# Reshaping a nanobody against a DNA ligase BRCT domain

An aspartate on a helix of the target, the BRCT domain of *Anaplasma phagocytophilum* DNA ligase, offered its negative charge to an arginine of the starting nanobody. All structures and effects described here came from computational prediction rather than measurement.

Target: ETASPISGKTIVFTGVLEDMSRNEAAKYAETLGAKVGNTVTTKTDILVAGSNSGSKLDTARKLGIQVMNESEWKDLLKTVSNSE

Starting binder: EVQLVESGGGLVQPGGSLTLSCAASGFAFSLYIMAWYRQAPGKKRELVAGIDDKGNTLYMDSVKGRFTISRDNAKNSVYLQMNSLRAEDTAVYYCARILELTPNPNKVDHWGQGTLVTVSS

Folding the sequences together gives this model.
Amino acid sequence: ETASPISGKTIVFTGVLEDMSRNEAAKYAETLGAKVGNTVTTKTDILVAGSNSGSKLDTARKLGIQVMNESEWKDLLKTVSNSE
Amino acid sequence: EVQLVESGGGLVQPGGSLTLSCAASGFAFSLYIMAWYRQAPGKKRELVAGIDDKGNTLYMDSVKGRFTISRDNAKNSVYLQMNSLRAEDTAVYYCARILELTPNPNKVDHWGQGTLVTVSS
Repeated sequence: ETASPISGKTIVFTGVLEDMSRNEAAKYAETLGAKVGNTVTTKTDILVAGSNSGSKLDTARKLGIQVMNESEWKDLLKTVSNSE
Repeated sequence: EVQLVESGGGLVQPGGSLTLSCAASGFAFSLYIMAWYRQAPGKKRELVAGIDDKGNTLYMDSVKGRFTISRDNAKNSVYLQMNSLRAEDTAVYYCARILELTPNPNKVDHWGQGTLVTVSS
């Protein structure tokens, strides 16, 4: 299959990202084959949490959802762009 | 910062066993394909075993039935259980994060430092 680790996965962004807006992050995720949701549900695969993440982070922890900080999100984007 | 730290190497007699461990940090480990490569003196680095995010595995033919790759996503770790070791298994073993489950080392985006396994009488 392709080199995108998030293809087919549902991602929610929460909090404030320092180096991109949440709209930019969502666009990157969609380009890499992910679906972007607005709320954390049982269908959510990944929560990307910036600063001031609040209740979405609590929900993700209760549901056992993979949590990623901005540094890890940026690493994923860099890794995929370098693997062309 | 992405880090991969191998441990568990050492000196072992033919027919013996070792378990290698790789501790990963700095990335969302559960999303990535992980692999063990090895490099014997004077030889090219070669894929030993890989494991994808869904648990599917790939092994080189010479280690099938003797080596088992596994992962523990809760501990951000990947393991290589090596049984029935032979002199030809002597090498530095490297943990790797890879983008495709393939023998091609050009698909490795991060390497660990390596851990030496010596199989000798």

Numbering is sequential along each chain and follows no antibody scheme. Each trial changed the template, the best design up to that point.

## Trial 1: L58K and D109S

L58K and D109S within the binder's recognition loops were predicted to favor binding. In CDR3, Asp109 had rested against target Thr79, which serine only grazed. Position 58 in CDR2 made no lasting contact before or after. The contacts did not explain the gain, but both changes entered the template.

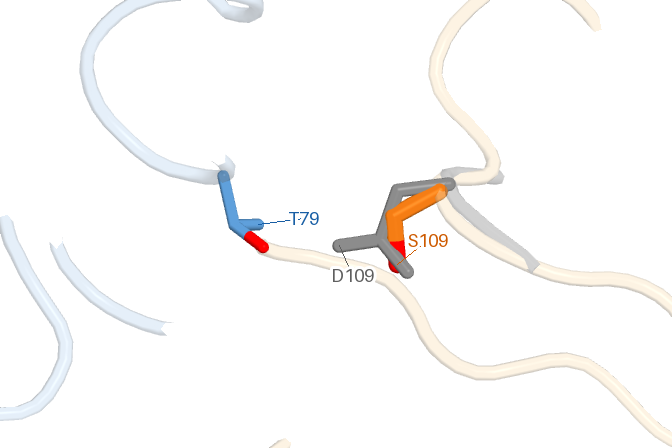
D109S beside target Thr79, with the old side chain gray, the new one orange and the target blue. Each close-up shows one of several predicted models, with close polar atoms joined by dashes; only those that persist from model to model count as bonds in the text.

## Trial 2: L99T

With L99T applied, predicted binding was reduced. Leu99 in CDR3 had lain against target Pro5, Thr79 and Ser83, whereas the variant could not be placed reliably. Threonine was probably too short and polar to cover that surface.

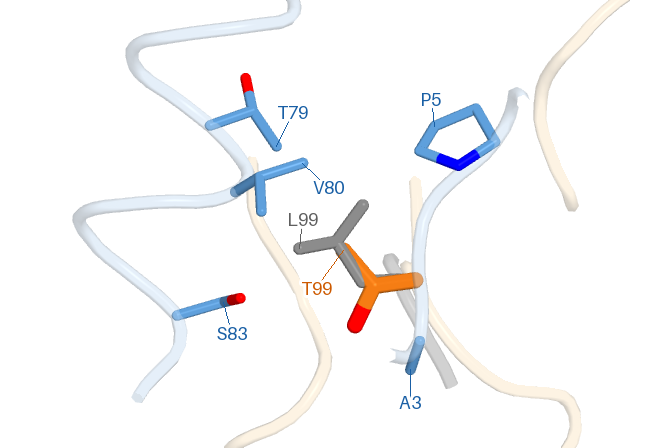
L99T near target Pro5, Thr79 and Ser83.

## Trial 3: L99Q and K107Q

For the variant carrying L99Q and K107Q, binding was expected to fall far below the template's. Its position on the target was uncertain. Binder Lys107 had lacked a stable partner, so replacing the hydrophobic Leu99 with a polar amide was the likelier cause.

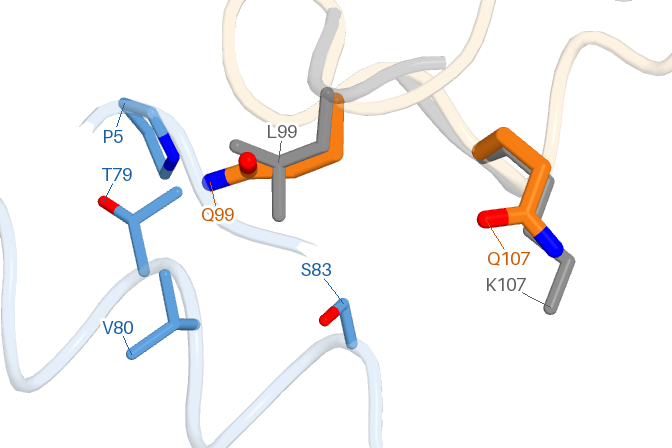
L99Q and K107Q overlaid on the template's pose, near target Pro5, Thr79 and Ser83.

## Trial 4: G26A and F27N

Grafting G26A and F27N onto the template greatly loosened its modelled grip. Both original CDR1 residues had brushed target Glu72, and Phe27 also target Asp75. No dependable complex emerged. Losing glycine's flexibility or the aromatic ring may have distorted the loop.

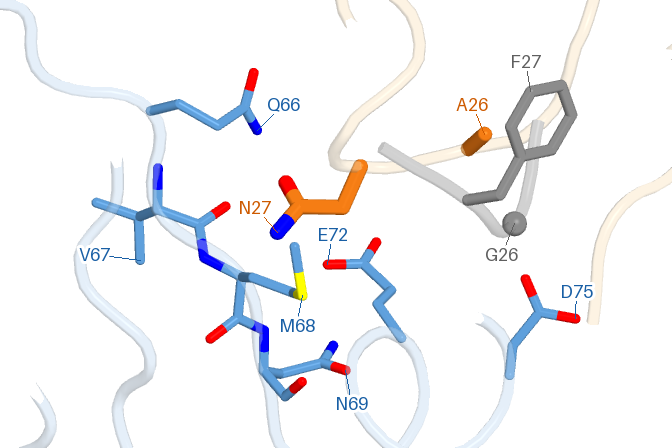
G26A and F27N overlaid on the template's pose, near target Glu72 and Asp75.

## Trial 5: S30N

S30N on the binder left predicted binding about level. Serine and asparagine each formed a hydrogen bond from CDR1 to target Gln66, suggesting that either small polar group served. The template kept serine.

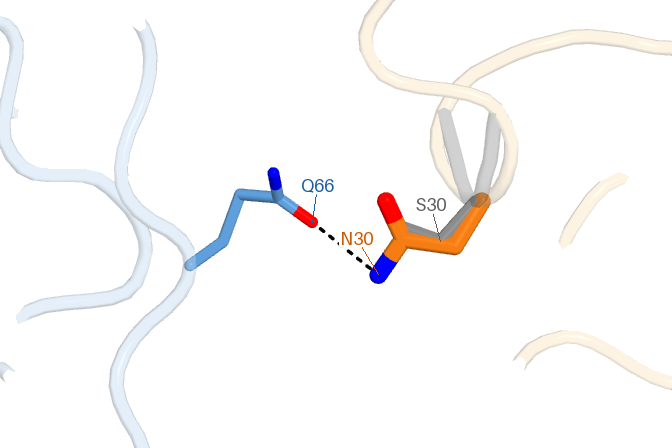
S30N beside target Gln66.

## Trial 6: Y32I and R97Y

The changes were Y32I and R97Y, and the computed hold was much looser. Binder Tyr32 had leaned on target Pro5, while binder Arg97 had formed a salt bridge with target Asp75 and a hydrogen bond to target Thr79. The variant found no convincing placement. Tyrosine could not supply arginine's charge, although either change might have been responsible.

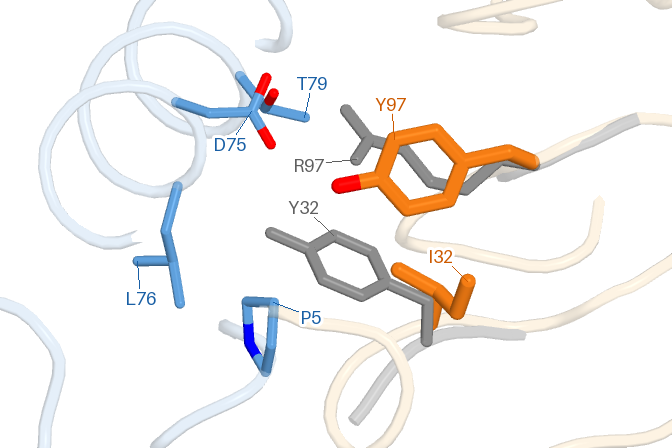
Y32I and R97Y overlaid on the template's pose, near target Pro5, Asp75 and Thr79.

## Trial 7: A28S

A28S within the binder's CDR1 was predicted to disfavor binding. Alanine had lightly touched target Gln66 and Met68, and serine added only a glancing contact with target Glu72. Its hydroxyl perhaps gave up water without gaining a hydrogen bond.

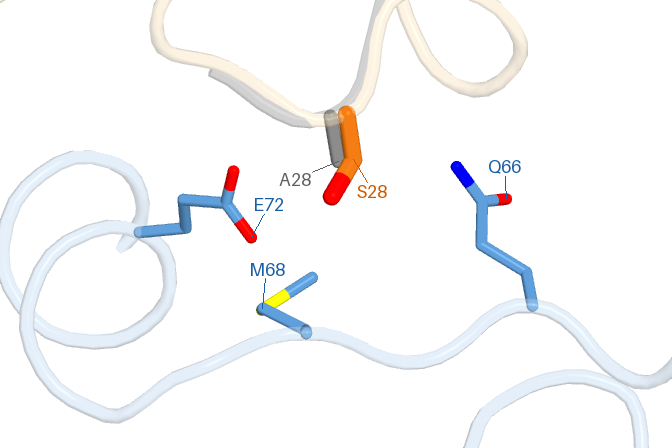
A28S near target Gln66, Met68 and Glu72.

## Trial 8: A28T and K107E

With A28T and K107E applied, modelled binding was sharply reduced. No reliable arrangement remained, though binder Ala28 had only skimmed the target and binder Lys107 had held no lasting contact. Branching in CDR1 or charge reversal in CDR3 might have mattered, but the contacts offered no answer.

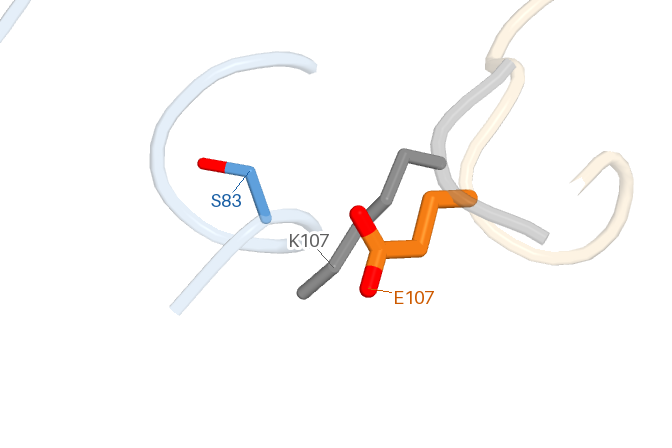
K107E overlaid on the template's pose, near target Ser83.

## Trial 9: A28M

For the A28M variant, binding was expected to rise far above the template's. Where alanine had scarcely reached target Gln66 and Met68, methionine nestled against both, and against target Ile46 and Val67. Its long, flexible, nonpolar side chain apparently covered loop surface beyond the reach of alanine or serine. Binder Leu31 lost its packing against target Lys9, seemingly an affordable cost. A28M joined the template.

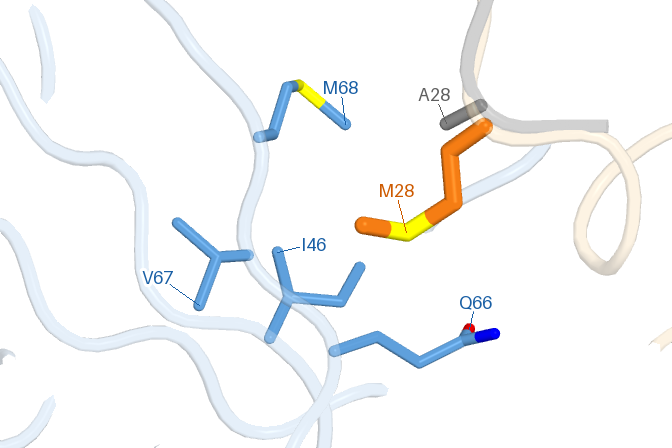
A28M among target Ile46, Gln66, Val67 and Met68.

## Trial 10: L31F and H110E

Grafting L31F and H110E onto the template severely loosened its predicted grip. Binder Leu31 had packed against target Ile46, and binder His110 had grazed target Asp75. The variant's placement was doubtful. Phenylalanine may have crowded the interface, or glutamate may have repelled the aspartate.

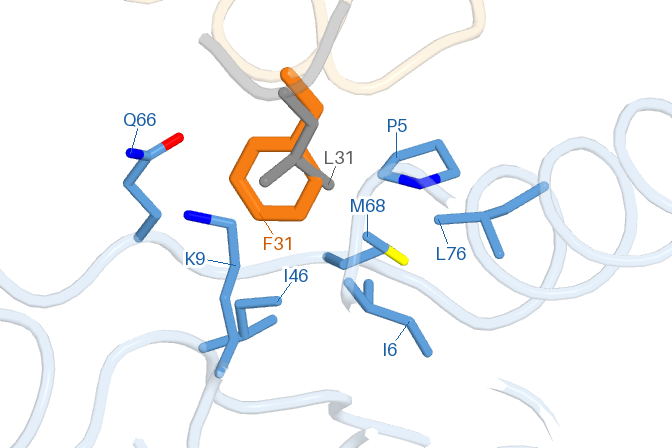
L31F near target Pro5, Lys9 and Ile46.

## Trial 11: L31I and I98V

L31I and I98V on the binder raised predicted binding. In CDR1, isoleucine retained leucine's contact with target Ile46 and added target Pro5 and Lys9. Binder Asp53 in CDR2 also gained a salt bridge with that lysine. Position 98 in CDR3 had no persistent target contact in either form. Isoleucine's branching plausibly fitted better, though valine could have helped indirectly. Both changes were carried forward.

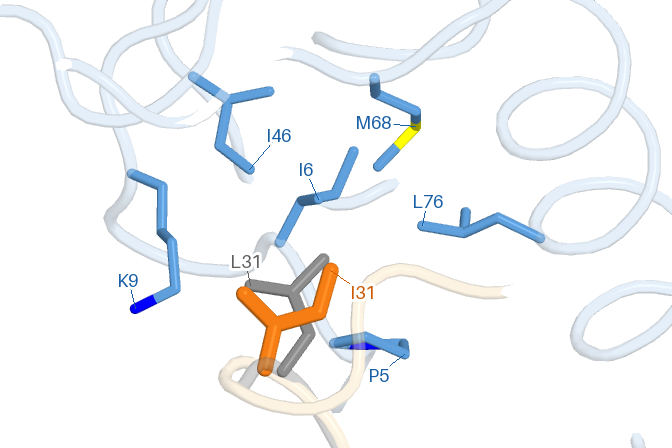
L31I near target Pro5, Lys9 and Ile46.

## Trial 12: I31L and Y32F

The changes were I31L and Y32F, and the computed hold was far looser. Binder Leu31 kept target Lys9 and Ile46 but lost Pro5, which binder Phe32 still met as tyrosine had. The lost packing, the missing hydroxyl or both could have accounted for the drop.

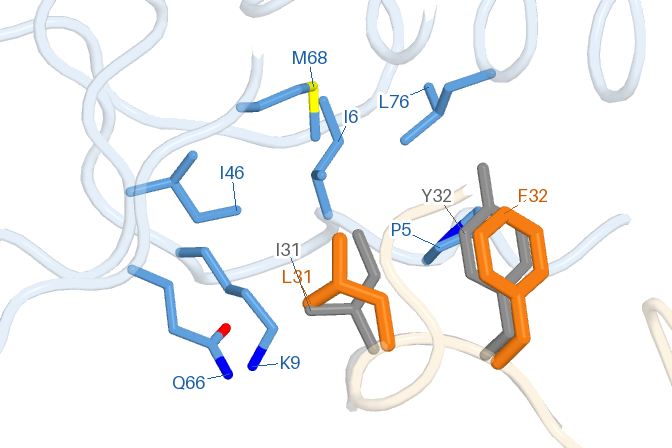
I31L and Y32F near target Pro5, Lys9 and Ile46.

## Trial 13: G26K and Y32L

G26K and Y32L within the binder's CDR1 were predicted to disfavor binding strongly. Glycine had sat near target Glu72, a potential partner for lysine, yet no trustworthy complex resulted. Restricting the backbone or removing the ring from target Pro5 may have outweighed any attraction.

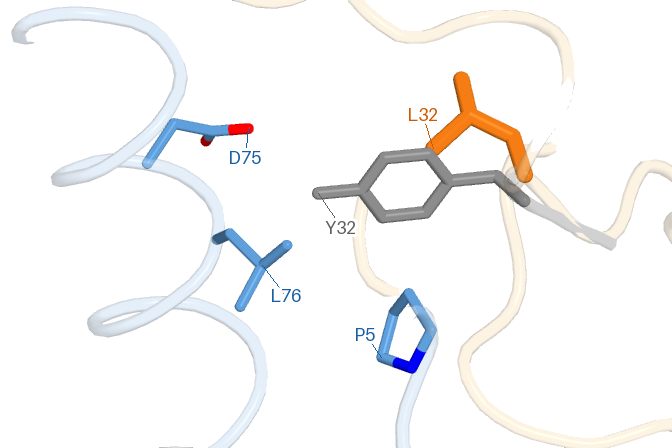
Y32L overlaid on the template's pose, near target Pro5, Asp75 and Leu76.

## Trial 14: G26N and L99H

With G26N and L99H applied, predicted binding was greatly reduced. Binder Gly26 had skimmed target Glu72, and binder Leu99 had covered target Pro5 and Thr79. The new contacts were uncertain. A more polar residue at 99 again accompanied a loss, though replacing the glycine might also have contributed.

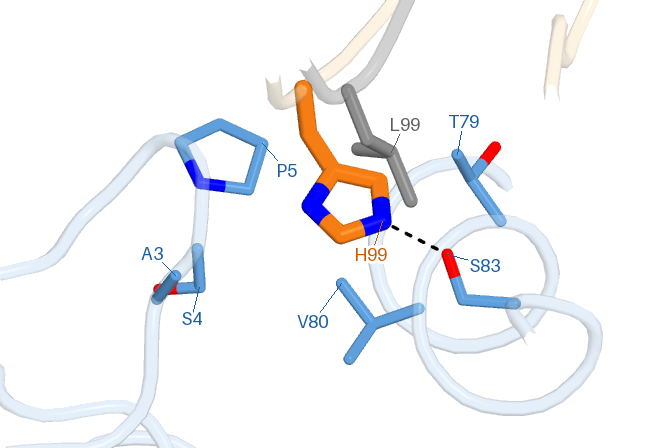
L99H near target Pro5, Thr79 and Ser83.

## Trial 15: Y32L and R97Y

For the variant carrying Y32L and R97Y, binding was expected to decrease steeply. As in trial 6, the binder could not be positioned with confidence. Leucine apparently did no better than isoleucine once both the ring against target Pro5 and the charge facing target Asp75 were gone.

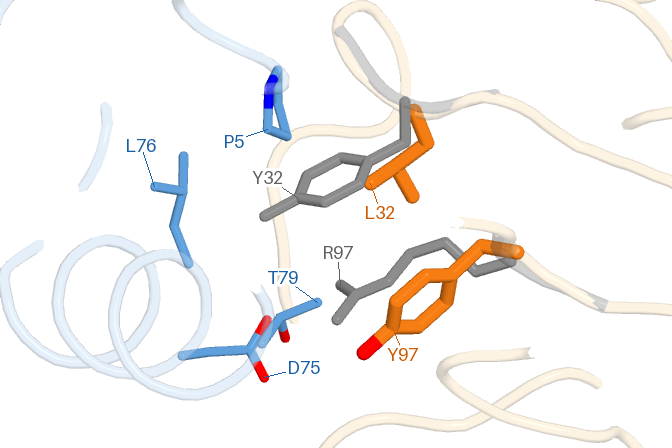
Y32L and R97Y overlaid on the template's pose, near target Pro5, Asp75 and Thr79.

## Trial 16: I31M

Grafting I31M onto the template greatly loosened its modelled grip. Binder Ile31 had fitted against target Pro5, Lys9 and Ile46, while the variant had no well-defined placement. Since both side chains are hydrophobic, shape probably mattered, with methionine too long or flexible here.

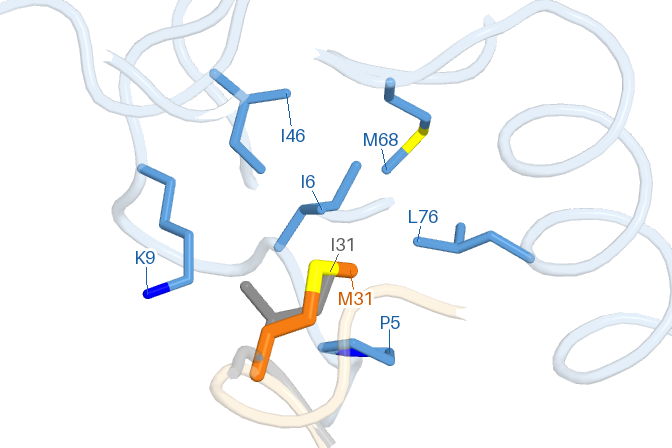
I31M near target Pro5, Lys9 and Ile46.

## Trial 17: M28T and Y32F

M28T and Y32F on the binder sent predicted binding far down. No credible complex emerged. Threonine probably could not span the target surface from Ile46 to Met68 as methionine had, though the loss of tyrosine's hydroxyl may have shared the blame.

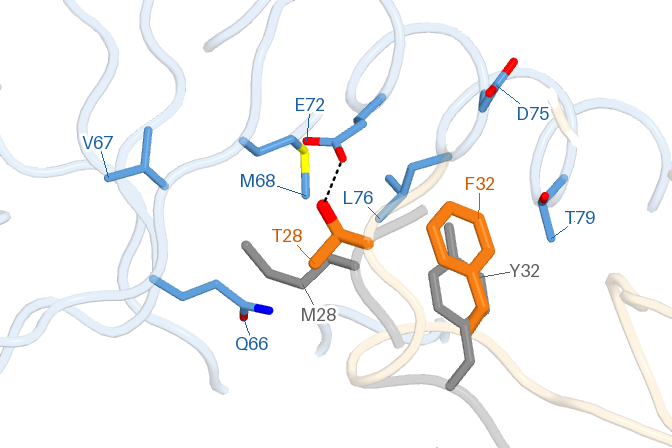
M28T and Y32F near target Gln66, Val67, Met68 and Asp75.

## The final design

The design from trial 11 was the best overall, with far better predicted binding than the start. It carried A28M, L31I, L58K, I98V and D109S.

Final binder: EVQLVESGGGLVQPGGSLTLSCAASGFMFSIYIMAWYRQAPGKKRELVAGIDDKGNTKYMDSVKGRFTISRDNAKNSVYLQMNSLRAEDTAVYYCARVLELTPNPNKVSHWGQGTLVTVSS

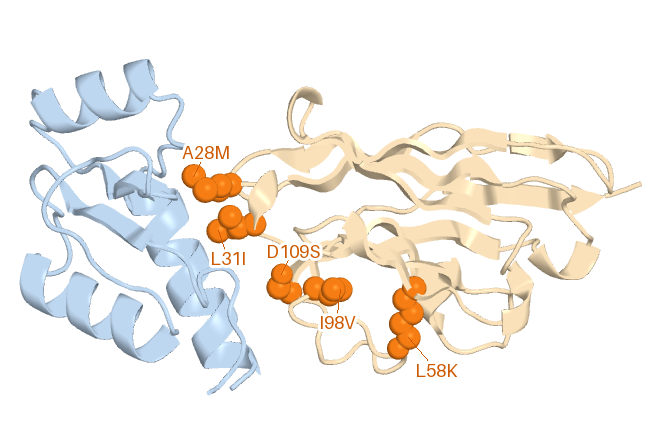
The final complex, with the target pale blue, the binder pale orange and the changed side chains as orange spheres.

## What the target wanted

The predictions favored nonpolar side chains of particular shapes in the binder's CDR1: a long methionine at 28 against target Ile46 and Gln66 through Met68, and a branched isoleucine at 31 against target Pro5, Lys9 and Ile46. Binder Tyr32 met target Pro5, and binder Leu99 spanned target Pro5 and Thr79.

Polar contacts completed the modelled interface. Binder Arg97 paired with target Asp75, binder Asp53 with target Lys9, and serine or asparagine at binder position 30 with target Gln66.

The predictions disfavored small polar residues at binder position 28, methionine at 31 and polar residues at 99. They also supported keeping binder Gly26, Phe27, Tyr32 and Arg97, though less conclusively, because each was changed only alongside another residue.